# Fitting a minibinder to a DUF6752 protein

The surface this binder covers is mostly helical, with charged and polar side chains at one end and a leucine-rich stretch toward the other. It belongs to a DUF6752 domain-containing protein from Actinomycetes, and the binder is a 73-residue minibinder with two helices.

Target sequence: MSRKKYGIRRYLSETVYLPKRILDLEDAVMENRQLNRQLAELTDILAELLVPATERDEKKLAELLAKFREETLAG

Starting binder: SLFEREAKKLLRFIKRVFKRAKRNRARLKKLKAEAGSKADKKELARKIRIVETIMETLDVQASIVKAALAAHQ

Predicted structure:
Amino acid sequence: MSRKKYGIRRYLSETVYLPKRILDLEDAVMENRQLNRQLAELTDILAELLVPATERDEKKLAELLAKFREETLAG
Amino acid sequence: SLFEREAKKLLRFIKRVFKRAKRNRARLKKLKAEAGSKADKKELARKIRIVETIMETLDVQASIVKAALAAHQ
């Protein structure tokens, strides 16, 4: 959770009477979805790691890993 | 080498994702214990099974990366 939105979210939670349990559930569901997405991305990268070293394109692998890190930061 | 450097970064990332999954599993277990209806408990149990599968898969993926690092030398 971003610190920039901390005060507003807390205020709405306390004034609108949103139960903390509902907010926790929504966060947990969202986290499961994000974890699933990251797992799928890892599967693509790992497929390249299974290529034998004599056939592996190390530049392509490095590019995939760099793109993966940028996407996870953006996401 | 470039392969070794990037593979080690990947292993650290897999470990971080595993810690996130473990934390979310604990959160889901608490929510299930506090749920008031049988239907809510059943749905939360399904979400717990999903995150447990994610954790098991991440363990396998970490093993694959470790083996690739060992073979690269």

Each trial makes one or more substitutions in the parent, the best binder so far, and is judged against it. All structures and binding effects here are computed rather than measured, so they may be mistaken.

## Trial 1: K9Y

How does K9Y change predicted affinity for the target? It probably raises it. In the parent, K9 on helix 1 sits near the target's R69, putting positive charges side by side. The tyrosine makes no lasting contact, so the gain likely comes from relieving that repulsion. The binder's R27 also settles against the target's D27. K9Y is carried forward.

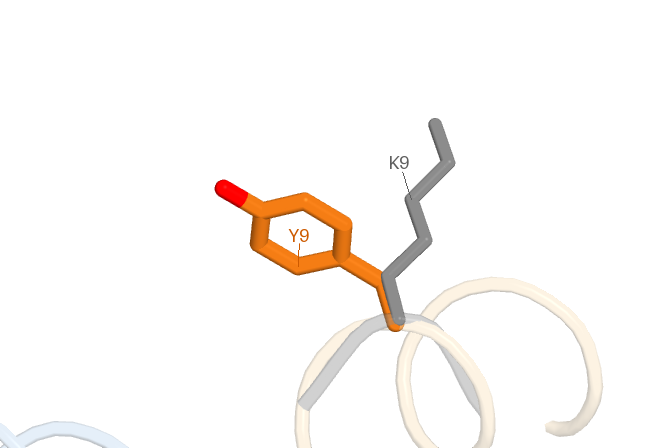
K9Y with the old binder laid onto the new pose, old side chain gray and new one orange; target residues, otherwise blue, are too distant to appear. Dashes in these pictures mark polar contacts in a single prediction; only those that persist from model to model count as bonds in the text.

## Trial 2: L31Y, T53G and I54Y

What is the predicted binding consequence of L31Y, T53G and I54Y? Decline. On helix 1, Y31 keeps the leucine's contacts with target D24 and L25. On helix 2, Y54 still lies against target L35, N36 and L39, adding a hydrogen bond to N36, while position 53 stays off the interface. Elsewhere, binder E34 gains a salt bridge to target R21, but binder R27 leaves target D27 and binder R5 nears the target's positive R69. Glycine may loosen the helix, though no single substitution can be blamed. The parent stays.

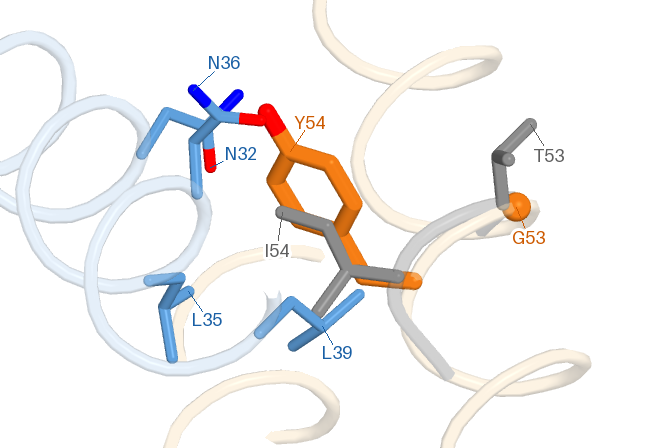
I54Y and T53G near target N32, L35, N36 and L39, with the old binder laid onto the new pose.

## Trial 3: F3A, L31V and T57R

Do F3A, L31V and T57R bring stronger predicted binding than the parent's? No, it weakens sharply, and the variant cannot be placed reliably on the target. In the parent, F3 rests on target L49, L31 on target D24 and L25, and T57 on target L39. Shrinking the hydrophobic side chains or putting a charge beside a leucine could each be costly. None is kept.

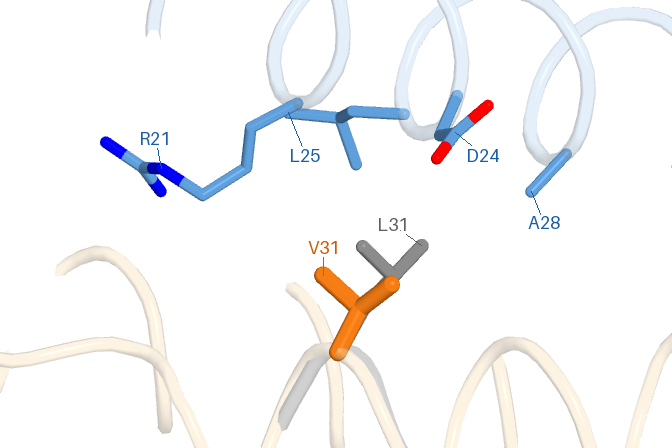
L31V laid onto the parent's pose, near target R21, D24, L25 and A28.

## Trial 4: I14Y

Which direction does predicted binding move with I14Y? Steeply downward. The parent's I14, on helix 1, makes a hydrophobic contact with the target's L42, and the variant has no dependable bound structure. The larger ring may be hard to accommodate in this particular parent, but there are no new contacts to confirm that. The parent is unchanged.

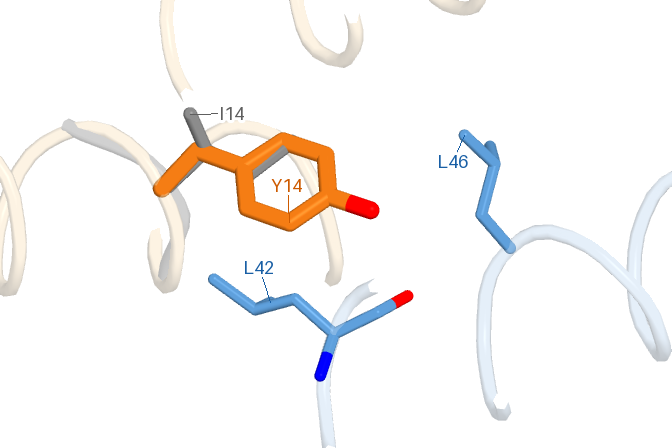
I14Y laid onto the parent's pose, beside target L42 and L46.

## Trial 5: A21F

Is A21F an upgrade? No, it is predicted to be a large downgrade. A21 on helix 1 tucks its methyl group against the target's L35. With phenylalanine there, no convincing complex emerges, which suggests that the helices approach too closely to admit a ring. The binder keeps A21.

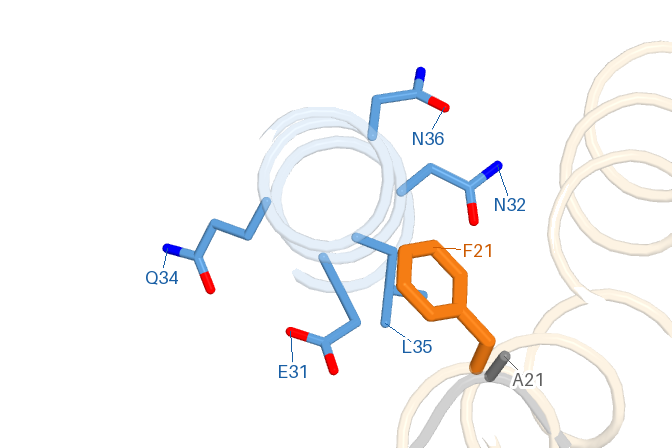
A21F laid onto the parent's pose, among target E31, N32, Q34, L35 and N36.

## Trial 6: V51T, V60F and I64K

Do V51T, V60F and I64K leave predicted binding intact? Yes, essentially untouched. All three lie on helix 2. V51 only grazes target N32 and L35, whereas threonine hydrogen-bonds to N32. Neither residue at position 60 holds on to the target, and K64 meets target L50 as the isoleucine does, presumably through its hydrocarbon stem. Small effects may cancel, and the parent stays.

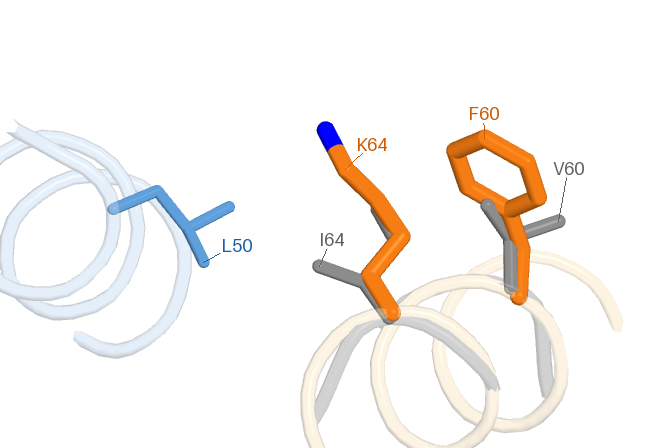
I64K and V60F with target L50, the old binder laid onto the new pose.

## Trial 7: R46K

How does R46K change predicted affinity? It probably leaves it unchanged. Neither arginine nor lysine engages the target from this helix 2 position, and the charge is conserved, so the interface has little reason to respond. The parent keeps R46.

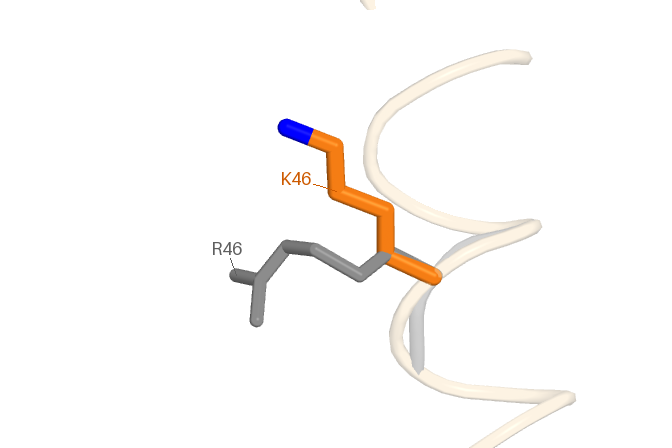
R46K with the old binder laid onto the new pose and no target residue near enough to draw.

## Trial 8: N24A

What verdict describes the predicted effect of N24A on binding? Decline, and a large one. From helix 1, N24 hydrogen-bonds to the target's N32 and to the backbone of its A28, while leaning on its E31. Alanine's side chain cannot make such bonds, which likely explains why the variant finds no clear binding position. It is dropped.

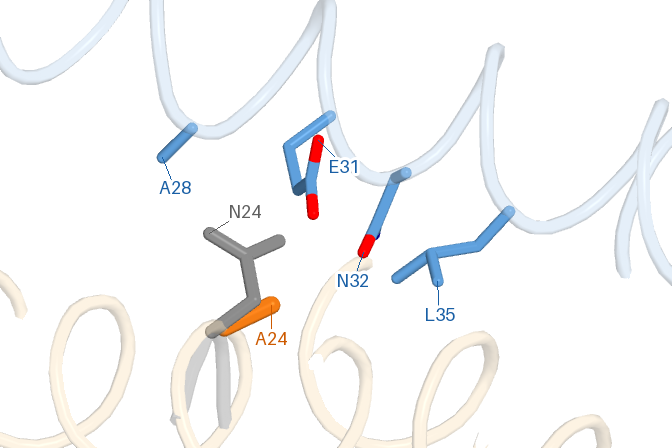
N24A laid onto the parent's pose, facing target A28, E31, N32 and L35.

## Trial 9: K47N

Does K47N bring stronger binding than the parent's? Yes, stronger binding is predicted. K47 on helix 2 touches target V29 and hydrogen-bonds through its backbone to target N32. Asparagine preserves both and adds a side-chain hydrogen bond to N32, an amide pairing that plausibly accounts for the gain. Meanwhile, the target's L25 trades contact with binder L31 for binder D40. K47N joins the parent.

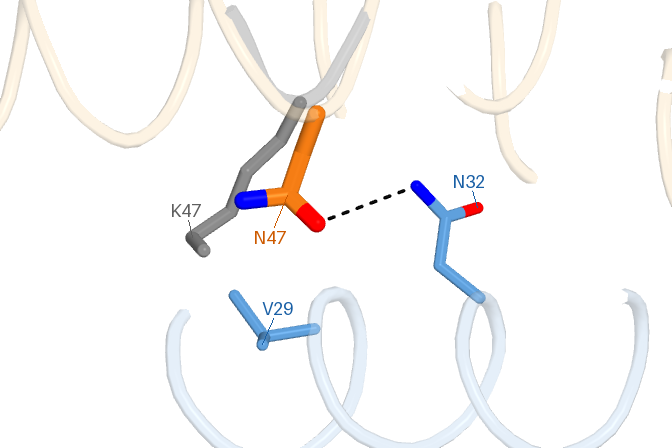
K47N beside target V29 and N32, with the old binder laid onto the new pose.

## Trial 10: N24A, R27K and S63K

Which way does predicted binding move with N24A, R27K and S63K? Far downward, with no trustworthy placement on the target. The parent's R27, on helix 1, forms a salt bridge with target D27, while its S63, on helix 2, has no regular partner. Losing the hydrogen bonds from binder N24 to target A28 and N32 is probably enough, since N24A alone has a similar effect. The parent stands.

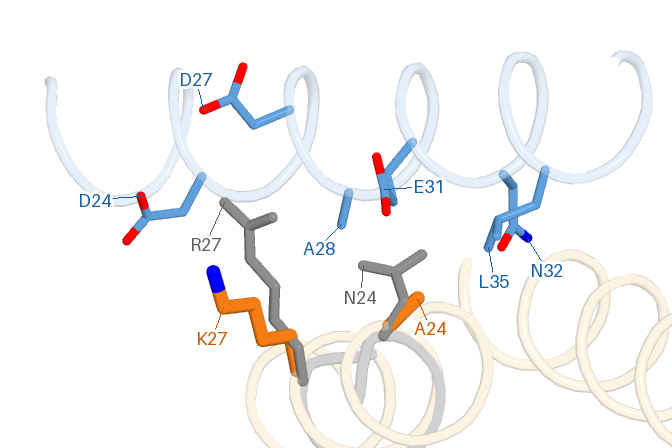
N24A and R27K laid onto the parent's pose, near target D24, D27, A28, E31 and N32.

## Trial 11: Y9K, R20Q and R27K

Is the combination of Y9K, R20Q and R27K an upgrade? No, a predicted downgrade. On helix 1, Y9 now rests against target R69, and lysine brings back the like-charge pairing. The parent's R20 forms a salt bridge with target E31, hydrogen-bonds to target Q34 and Q38, and lies along target L35. The shorter, neutral glutamine hardly reaches that patch. K27 gives up the salt bridge to target D27, and binder L10 and V17 lose hydrophobic contacts. Any of these could contribute, and the set is discarded.

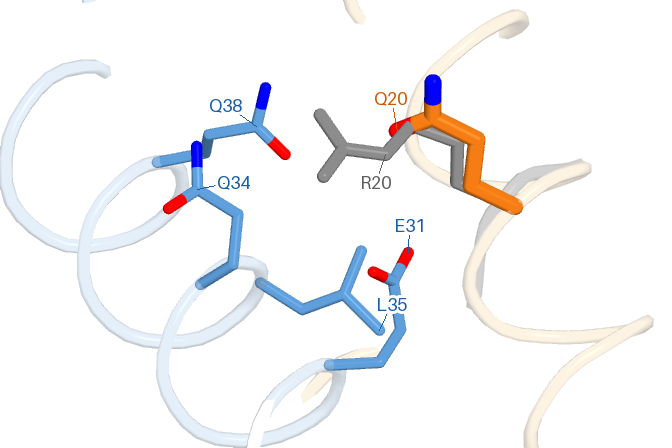
R20Q with target E31, Q34, L35 and Q38.

## Trial 12: E6L, F13A and N47L

Do E6L, F13A and N47L leave predicted binding intact? Yes, about level, although the binder sits differently. On helix 1, E6 touches target L61 and L65 near the target's negative E58, while L6 has no consistent partner. F13 covers target F68, R69 and T72, while A13 just brushes target L39. On helix 2, L47 loses the hydrogen bonds to target N32 and meets target E26 and V29. Given the shift, the tie says little about these positions in the original arrangement. The parent remains.

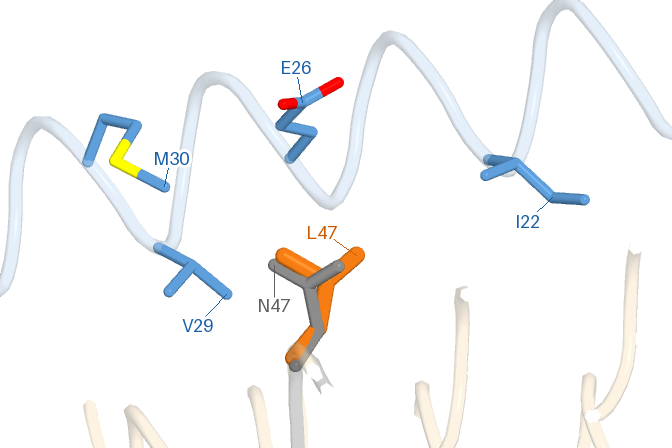
N47L near target I22, E26, V29 and M30, with the old binder laid onto the new pose.

## Trial 13: F13T, D40Y and N47W

How do F13T, D40Y and N47W change predicted affinity? They probably lower it greatly. T13 reaches target L42 and F68 but loses the ring's contacts with target R69 and T72. On helix 2, D40 rests on target L25, whereas Y40 only skims target I22. W47 keeps target V29 and the backbone bond to target N32, but not the side-chain bond. Lost aromatic coverage and added bulk are both plausible causes. None is kept.

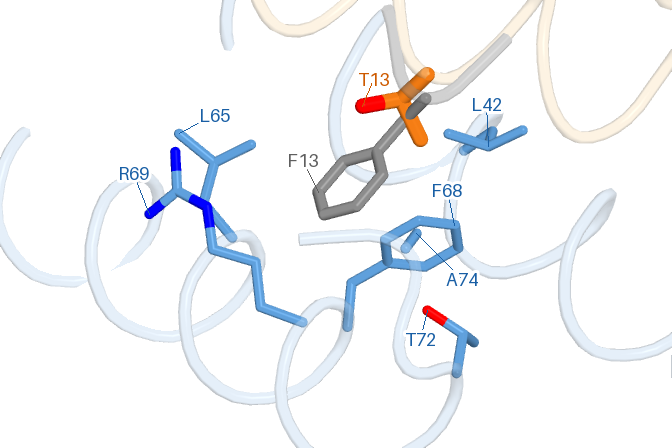
F13T with target L42, L65, F68, R69 and T72.

## Trial 14: R27K

What is the predicted binding consequence of R27K? None. Lysine stays against target A28 but loses arginine's salt bridge to target D27, and binder N47 slips off target V29. That bridge therefore seems dispensable, which points to the other substitutions in trials 10 and 11. The parent is unchanged.

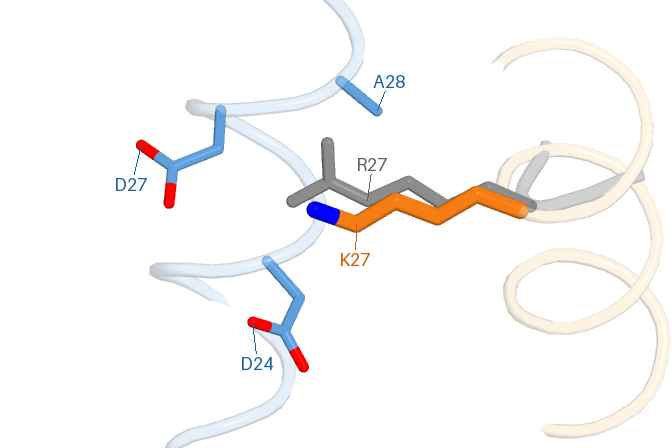
R27K with target D24, D27 and A28.

## Trial 15: Y9A, I14Y and R27K

Do Y9A, I14Y and R27K bring stronger binding than the parent's? Yes, modelled binding improves. A9 largely withdraws from target R69. Y14 keeps the isoleucine's contact with target L42 and adds a hydrogen bond to its backbone. K27 exchanges target D27 for D24 while staying on A28. Elsewhere, binder L2 and F3 gain target E58 and R56, respectively, though binder R12 nears the target's positive R69.

I14Y alone fares very badly in trial 4, so context evidently matters. Perhaps the smaller residue at position 9 lets helix 1 adjust, but this variant also carries K27 and N47, and the contacts do not settle the matter. All three substitutions are carried forward.

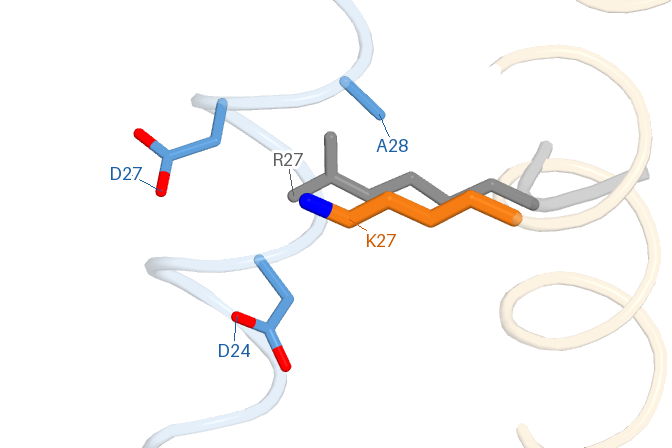
R27K in this variant, beside target D24, D27 and A28.

## Trial 16: L10D

Which direction does predicted binding move with L10D? Sharply downward. L10 on helix 1 nestles against the target's I45 and L46. In the variant, the binder relocates and the aspartate forms salt bridges with target R33 and R37. A charge is probably too costly to bury in the original hydrophobic patch, and the new bridges apparently do not compensate. The binder keeps L10.

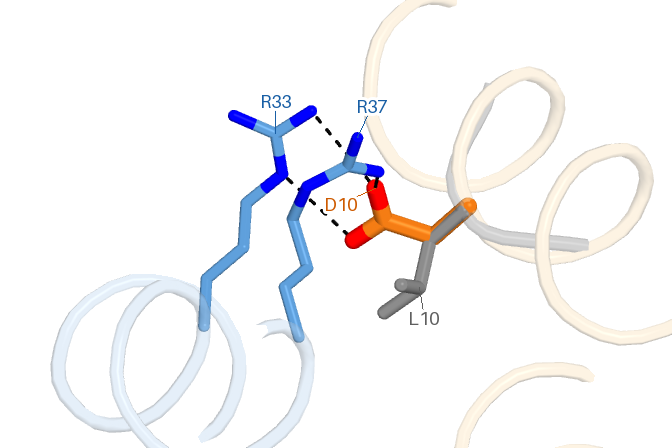
L10D with target R33 and R37, the old binder laid onto the new pose.

## Trial 17: R20K

Is R20K an upgrade? No, the prediction is more of a sidegrade. Arginine's salt bridge to target E31 and hydrogen bond to target Q38 fade to glancing contacts, and binder I50 leaves target N32. The contacts do not explain the tie, though a positive charge near target E31 may be sufficient. The parent keeps R20.

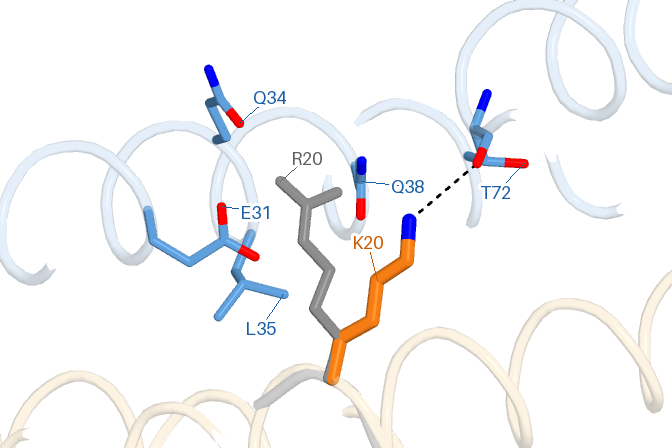
R20K with target E31, Q34, L35, Q38 and T72.

## Trial 18: E43G

Does E43G leave predicted binding intact? No, it impairs it severely, and no reliable complex forms. E43 on helix 2 only brushes target L25 and V29, so lost contact is a poor explanation. Flexible glycine may instead destabilize the helix that positions the binder's L44 and N47. It is not kept.

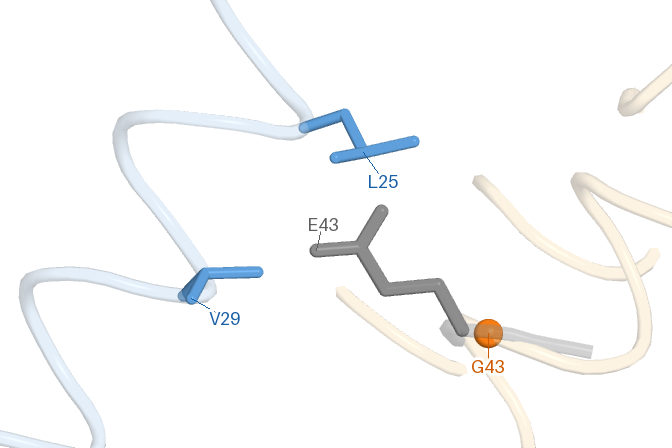
E43G laid onto the parent's pose, near target L25 and V29.

## The final design

The best design comes from trial 15 and differs from the start by K9A, I14Y, R27K and K47N. It is predicted to bind far better than the start, with a confidently modelled interface.

Final binder: SLFEREAKALLRFYKRVFKRAKRNRAKLKKLKAEAGSKADKKELARNIRIVETIMETLDVQASIVKAALAAHQ

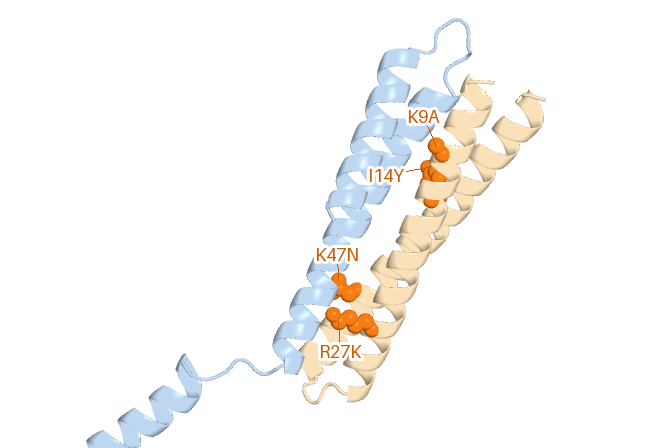
The final complex, with the target pale blue, the binder pale orange and side chains that differ from the start as orange spheres.

## What this target wants

The predictions favor hydrophobic side chains along the target's leucine-rich stretch. The clearest cases are binder L10 against target I45 and L46, and a small A21 against target L35. Binder F3, F13 and I54 also line this surface, though they change only alongside other positions. At binder position 14, isoleucine serves, while tyrosine's value depends on the rest of the sequence.

Around the target's N32, the predictions favor short hydrogen-bonding side chains, with asparagine at binder positions 24 and 47. They also favor an uncharged residue at position 9, near target R69. Either arginine or lysine suits binder positions 20, 27 and 46.

The substitutions to avoid, on these predictions, are a negative charge at binder position 10, a positive one at 9, bulk at 21, loss of the amide at 24 and glycine within helix 2, especially at 43.